The target is the LysR substrate-binding domain-containing protein of Paraburkholderia elongata.

Target sequence: MPSMTPMISTILLADPVITAIANLAYGDIDVALRITDSPRAEYSAHCIAVVDFAYCASPQYLAKVGTPQDPAQLTAHQCLVNSQLSADNSWHFTSLEKETWVDVRPAIRANSSLALLEATLQGQGVAYLPMYLASPHIRAGKLCRILSNFSPAPKYNLYAVYFPSRYQNPRVRALIDFLVASFQGGNPWTIGAREGVQ

Starting nanobody, numbered sequentially along the chain: QVQLQESGGGLVQAGGSLRLSCAASGSTDGINAMGWYRQAPGKEREFVAGISRGGGTLYADSVKGRFTISRDNDTVYLQMNSLKPEDTAVYYCAALTFRITGSITVEVYWGQGTQVTVSS

A model of the two together, with the target as the first chain:
């Protein structure tokens, strides 16, 4: 599929309404959506939402193996590691004034949160999952959140990213403003802080 | 998928008012925000006003205090008061949707536009 804007065609403007899209794609607007803890320096970035992650496991897995009560207990668990988030198989936790790194021995390593979600649903272990994927399954009782008293690091956000010179374009500003407005009133994937906690 | 149908455009004298409507149909449960853009002849399309599912609103500086956006379910309205010849443009409805399939994809749907002409 040919890209009208180099870095963002797969994320942002998939609608085939040609009249409207053609005006945005005249090369004056180049906005991408990225989930990251640190946007790249060559782009300007505007935070539009927090992307929450959680450690999850199926109820069946937890019934068989037990629920870890602190990060150190993960050494006794099957850990499903996202290679894009943890190249060194180290999971990082903070709690009040304490930082803890746990070197896990991966039962599975994958570079896809969707693949890890599926393995977690099948009871294969504990995974660190984005809430936009996990929350429907938590609501359905298919996944539990664990270690919820510990804050994972780093913190990930959804950013609108663009070349700095593009922000002088009113269409870029307008699109960013529209994206920000769409998250007023909460993220579509938000669930209660204690929902699905075990 | 979402279809958008605008109505309410027309010819009006300066100082007058018009109310635009945009009805969304199809897979509307995924719409997170709706809004209006406009394009005058020979100019770039510009944002006018937007409203989120949660009720938050945003206006371009050029229309603040004169235009009011509102939403009733899947229909968005733009009340345009104290119209000026500079408001003459084709007004486009837009809807912003989120699709979650393994990542987050934002899709923007557009209407075909409705002409607003403000004579001096």
């Amino acid at each position: 599929m040919p890209s009208m804007t180099p870095m963002i065609s797969t994320i942002l403007l998939a609608d085939p309404v040609i009249t409207a899209i053609a005006n945005l794609a005249y090369g004056d607007i180049d906005v991408a959506l990225r989930i990251t803890d640190s946007p790249r320096a060559e782009y300007s970035a505007h935070c539009i939402a927090v992307v929450d992650f959680a450690y999850c496991a199926s109820p069946q897995y937890l019934a068989k193996v037990g629920t870890p009560q602190d990060p150190a207990q993960l050494t006794a668990h099957q850990c499903l590691v996202n290679s894009q988030l943890s190249a060194d198989n180290s999971w990082h936790f903070t709690s009040l004034e304490k930082e803890t790194w746990v070197d896990v021995r991966p039962a599975i390593r994958a570079n896809s949160s969707l693949a890890l979600l599926e393995a977690t649903l099948q009871g294969q272990g504990v995974a660190y999952l984005p809430m936009y994927l996990a929350s429907p399954h938590i609501r359905a009782g298919k996944l539990c959140r664990i270690l919820s008293n510990f804050s994972p690091a780093p913190k990930y956000n959804l950013y609108a990213v663009y070349f700095p010179s593009r922000y002088q374009n009113p269409r870029v500003r307008a699109l960013i403003d529209f994206l920000v407005a769409s998250f007023q009133g909460g993220n579509p994937w938000t669930i209660g802080a204690r929902e699905g906690v075990q | 998928q979402v279809q958008l149908q605008e109505s309410g455009g027309g010819l009006v004298q300066a100082g007058g008012s018009l109310r635009l409507s945009c009805a969304a149909s199809g897979s509307t449960d995924g719409i997170n925000a709706m809004g209006w853009y406009r394009q005058a002849p020979g100019k770039e399309r510009e944002f006018v006003a937007g409203i989120s599912r949660g009720g938050g609103t945003l206006y371009a500086d050029s229309v603040k205090g004169r235009f009011t956006i509102s939403r009733d379910n899947d229909t968005v309205y733009l009340q345009m008061n104290s119209l000026k010849p500079e408001d003459t443009a084709v007004y486009y409805c837009a809807a912003l949707t989120f699709r979650i399939t393994g990542s987050i994809t934002v899709e923007v749907y557009w209407g075909q536009g409705t002409q607003v002409t403000v004579s001096s």

All structures and binding effects described here are computed, not measured.

The first step makes F98->I and V108->I in the binder's CDR3. F98 rests against target F183, while V108 has no stable contact. The pair is predicted to be strongly affinity-enhancing. I98 keeps the F183 contact, and I108 reaches target F178. The extra carbon at 108 plausibly extends the hydrophobic interface, though the two effects are not separated. Both mutations enter the template, the best design so far.

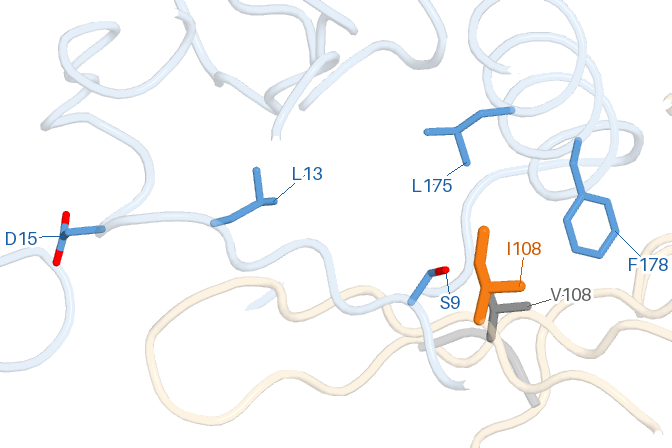
V108->I near target L175 and F178, with the old side chain gray, the new one orange and target residues blue. These views use one predicted model apiece and draw its polar contacts as dashes; the discussion ignores those that don't recur across predictions.

Next comes G102->D, at a CDR3 glycine that only grazes target P16, L114, Y132 and L133. As modeled, it enhances binding. D102 contacts target S112 and L114 and hydrogen-bonds to S112 and the backbone of S113 and L114. These residues lead into a helix, whose exposed amide groups probably suit a carboxylate. Nearby contacts rearrange, and binder G56 gains a backbone hydrogen bond with target Q184. The mutation is kept.

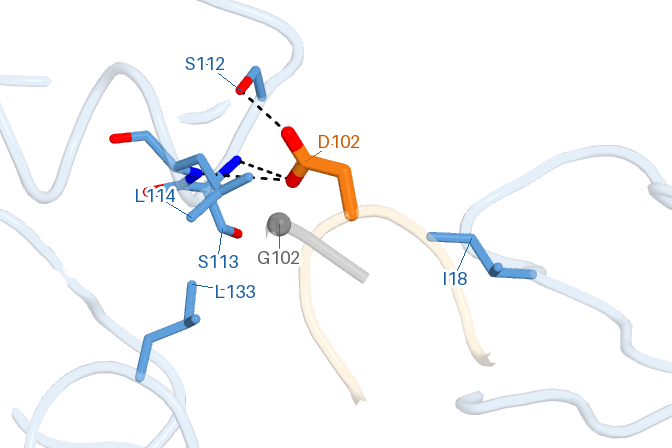
G102->D beside target S112, S113 and L114.

T101->G and S103->K flank that aspartate. T101 lies against target L114 and L133, and S103 brushes target I18. With these mutations, predicted affinity falls sharply. K103 reaches target L13 and A14, but G101 makes only faint contact, and the salt bridge from binder E44 to target R171 disappears. Lost packing and a looser loop may outweigh the lysine's contacts. The template is unchanged.

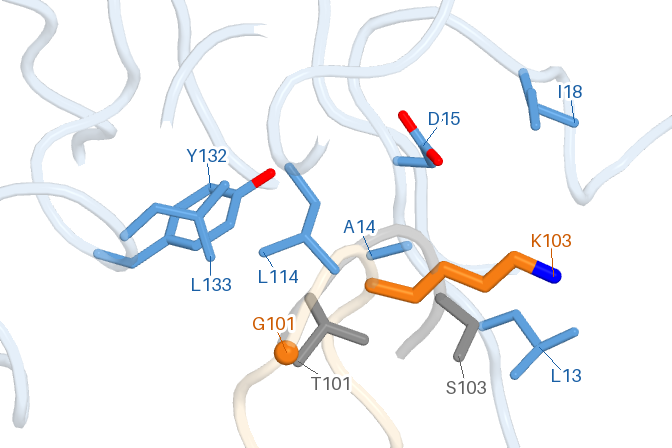
T101->G and S103->K among target L13, A14, L114 and L133.

L96->K replaces a CDR3 leucine that sits against target F178 and L179. The computed direction of binding is steeply downward. The variant cannot be placed reliably on the target, so its contacts are unknown. Burying a charge against two hydrophobic side chains is the likely cost, and L96 stays.

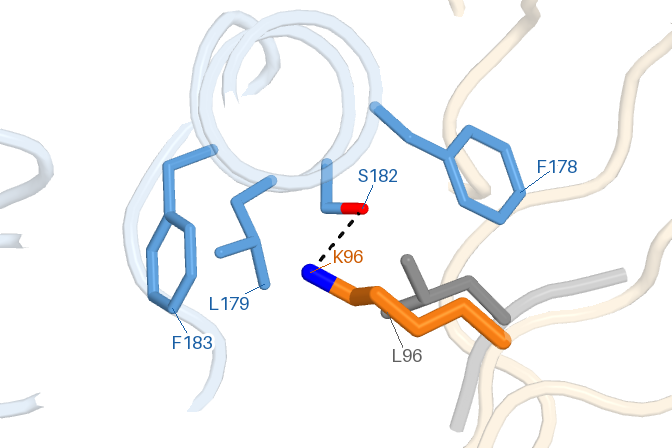
L96->K near target F178 and L179.

The following step pairs S52->Q with L96->A. S52, in CDR2, touches target S182 and hydrogen-bonds to the backbone of target Q184, while L96 covers target F178 and L179. Modeling suggests that the binder loses much of its affinity. No dependable binding geometry emerges. Glutamine may be too long for the serine's site, alanine too small to replace leucine, or both. Neither is adopted.

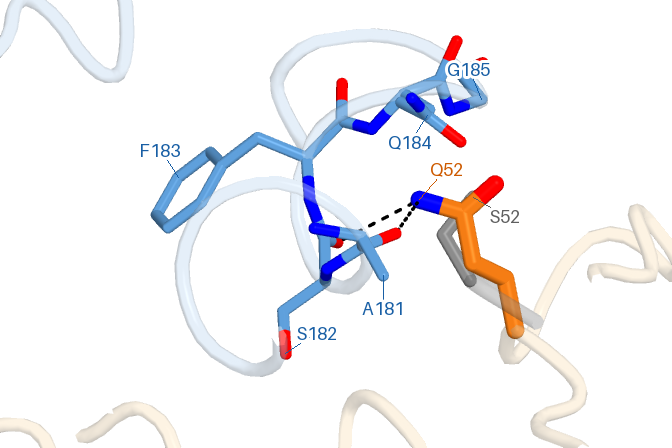
S52->Q beside target A181, S182 and Q184.

I100->M and I108->M alter two CDR3 isoleucines, the first touching target Y132 and W189 and the second target F178. The prediction for this pair is affinity-neutral. M100 additionally reaches target I35 and L158, and M108 stays on F178. Methionine's greater flexibility may offset the wider contact. The template keeps both isoleucines.

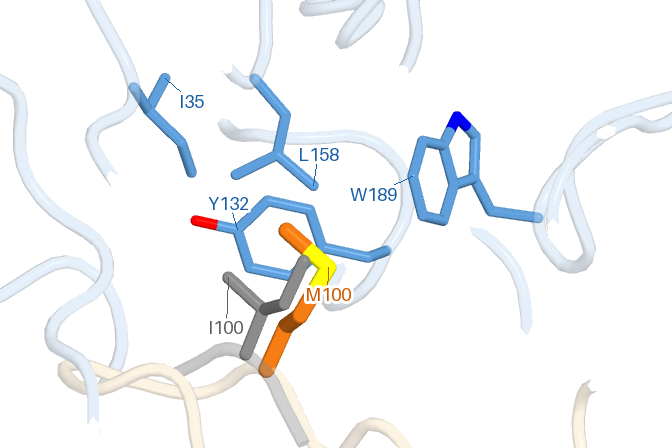
I100->M among target I35, Y132, L158 and W189.

I98->V shortens a side chain resting on target F183, and S103->Y enlarges one that scarcely meets target I18. In the model, the combination greatly impairs binding. V98 only skims target F183 and P188, Y103 finds no lasting partner, and binder T101 loses target L114. Weaker packing on F183 is a plausible cause, although the tyrosine may also disturb the loop. Both are discarded.

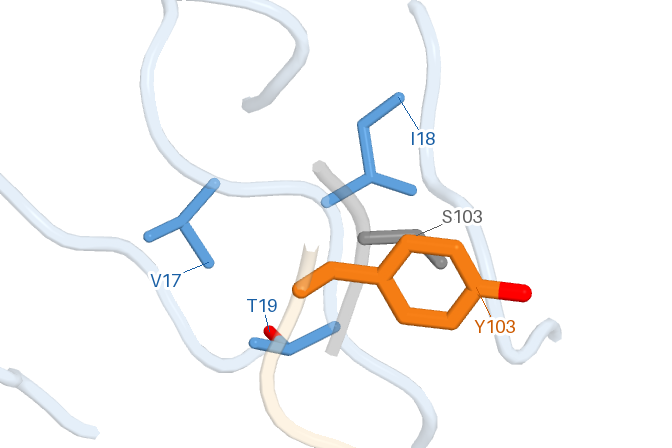
S103->Y near target V17, I18 and T19.

The next step combines L58->R in CDR2 with I100->F. L58 lies across target D177, V180 and A181, and I100 contacts target Y132 and W189. The binder's predicted affinity rises. R58 preserves the leucine's contacts and adds a salt bridge to D177. F100 keeps its partners and also reaches target I35, L158 and F183. Charge pairing and fuller occupation of an aromatic-rich pocket could each contribute, and both mutations join the template.

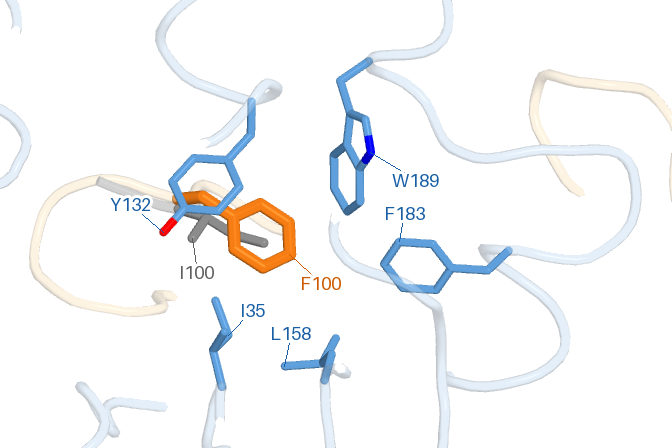
I100->F among target I35, Y132, L158, F183 and W189.

S52->N changes the serine that touches target S182 and bonds to the Q184 backbone, while S103->I changes one that now has no consistent contact. The computed effect on binding is essentially nil. N52 retains both interactions and adds a hydrogen bond to the backbone of target A181, while I103 remains unengaged. Asparagine seems an adequate substitute for serine, but the template stands.

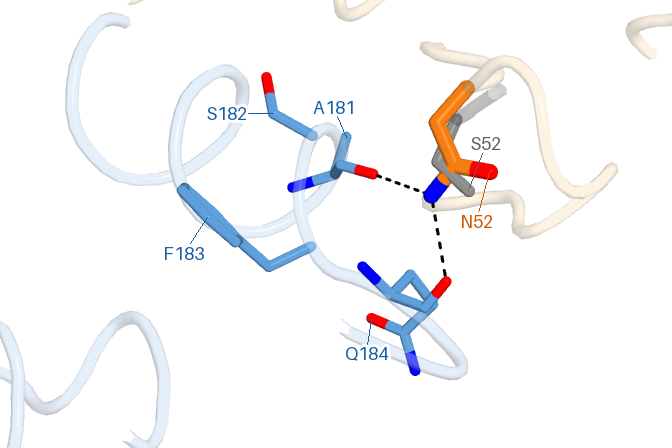
S52->N beside target A181, S182 and Q184.

S52->T is then tried with E107->D. S52 holds the same contacts with target S182 and Q184, whereas E107, in CDR3, has no steady partner. Modeling indicates a large loss of affinity. T52 touches target A181 and S182 but lacks the hydrogen bond, and D107 gains no contact. The binder shifts, with its framework F47 leaving target D177 and F178. Threonine's added methyl may prevent a close approach to the backbone, though D107 could share the blame. The pair is dropped.

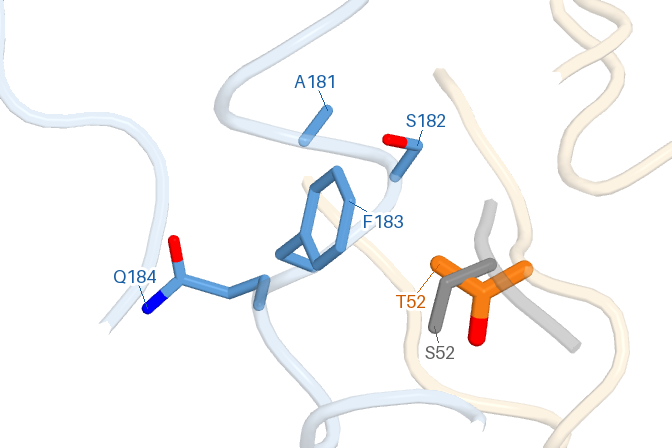
S52->T beside target A181, S182 and Q184.

Another step joins S52->L to Y109->R, replacing the serine bonded to target Q184 and a CDR3 tyrosine without stable target contact. This combination is predicted to be strongly affinity-reducing. The model finds no reliable placement. Leucine is bulkier than serine and its side chain cannot hydrogen-bond, which may explain the result, but an effect of R109 on the loop cannot be excluded. Neither is retained.

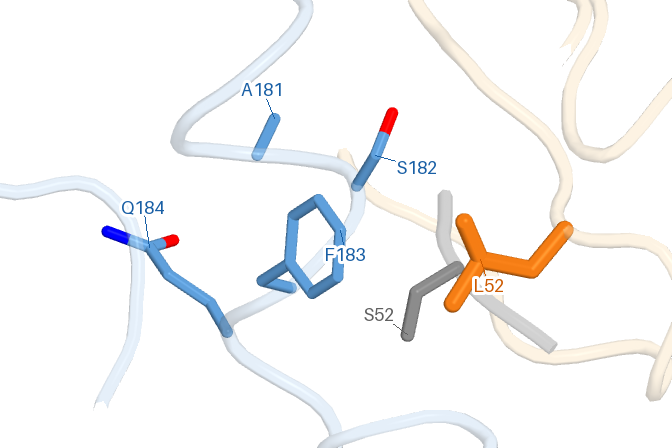
S52->L near target S182 and Q184.

E107->Q, made alone, removes the charge from a residue with no persistent target partner. It appears to leave modeled binding about the same. The binder's position shifts, but Q107 is likewise unengaged, suggesting that this charge matters little. The template keeps E107.

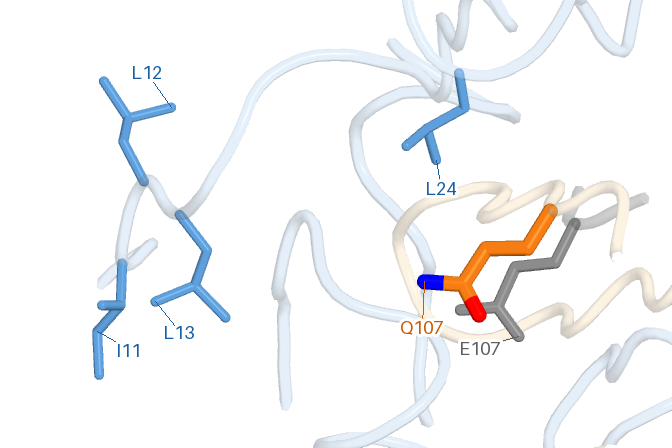
E107->Q near target I11, L12, L13 and L24.

L96->I and T97->I are neighbors in CDR3. L96 contacts target F178 and L179, while T97 makes no regular contact with the target. Together they raise predicted affinity. I96 touches only F178, I97 gains no partner, and binder V106 loses target L179, so the contacts do not explain the gain. The isoleucines may instead stabilize the base of the loop. Both are carried forward.

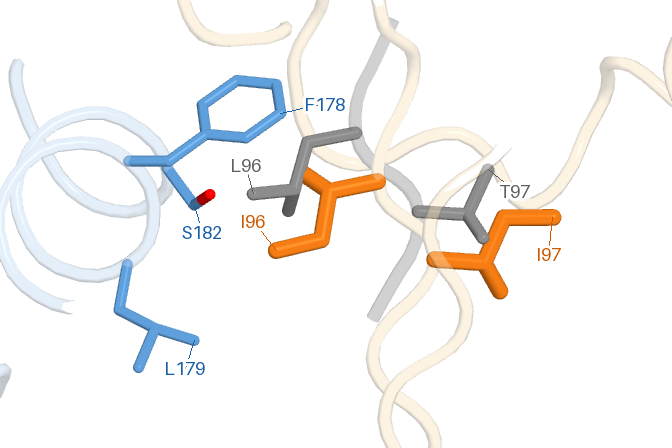
L96->I and T97->I near target F178, L179 and S182.

G50->K replaces a CDR2 glycine lightly touching target A181, and D102->P replaces the aspartate bonded to target S112, S113 and L114. Computed binding moves sharply downward. The resulting complex is too uncertain to assign contacts. Proline cannot reproduce the carboxylate's hydrogen bonds, and lysine may not fit the glycine's space. The template is unaltered.

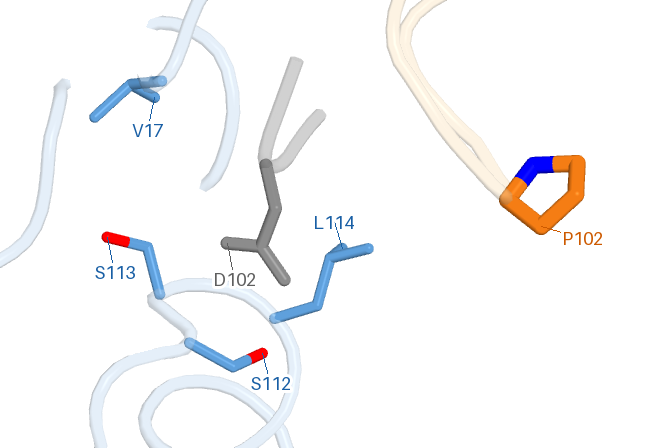
D102->P, overlaid on the template's pose, beside target S112, S113 and L114.

I96->F and F100->W enlarge two hydrophobic residues. I96 rests on target F178, and F100 occupies the pocket of target I35, Y132, L158, F183 and W189. Modeling suggests a severe drop in affinity. No trustworthy pose results, possibly because one or both rings overfill their sites. Neither mutation is kept.

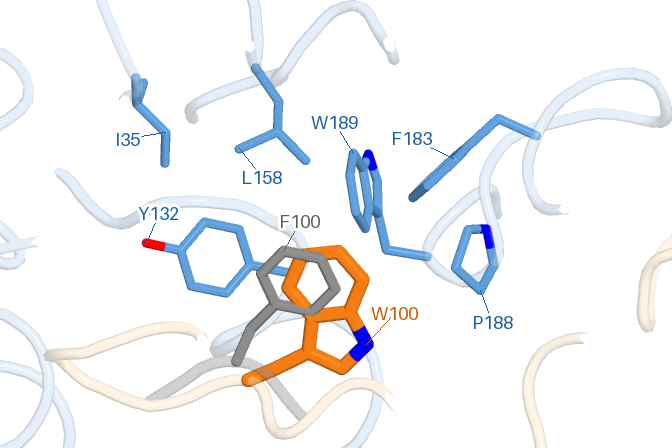
F100->W among target I35, Y132, L158, F183 and W189.

The best design overall carries L58->R, L96->I, T97->I, F98->I, I100->F, G102->D and V108->I. It is predicted to bind far better than the starting nanobody, with a confidently modeled interface.

Final sequence: QVQLQESGGGLVQAGGSLRLSCAASGSTDGINAMGWYRQAPGKEREFVAGISRGGGTRYADSVKGRFTISRDNDTVYLQMNSLKPEDTAVYYCAAIIIRFTDSITVEIYWGQGTQVTVSS

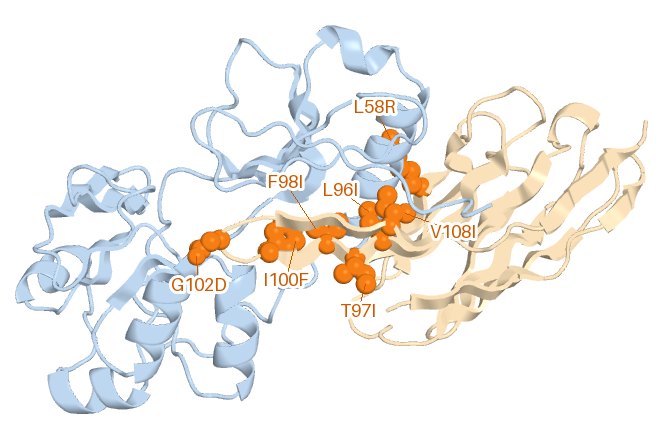
The final complex, with the target pale blue, the binder pale orange and side chains that differ from the start shown as orange spheres.

For this target, the predictions favor closely fitted hydrophobic side chains in CDR3: isoleucine at binder positions 96 and 108 against target F178, isoleucine at 98 against target F183, and phenylalanine at 100 in the pocket around target Y132 and W189. Around these, they favor aspartate at 102 for the target helix beginning at S113, threonine at 101 against target L114, arginine at 58 opposite target D177, and serine or asparagine at 52 for the target Q184 backbone. Binder Y37 and F47 add framework packing on target A174 and F178, and binder E44 pairs with target R171. Apart from D102, the favored mutations arrive in pairs, so their individual shares are uncertain.

The predictions most directly disfavor lysine at 96. With less certainty, since each comes from a paired change, they argue against alanine or phenylalanine at 96, valine at 98, tryptophan at 100, glycine at 101, proline at 102, lysine at 50, and glutamine, threonine or leucine at 52. No substitution tried at 103 or 107 brings a predicted gain.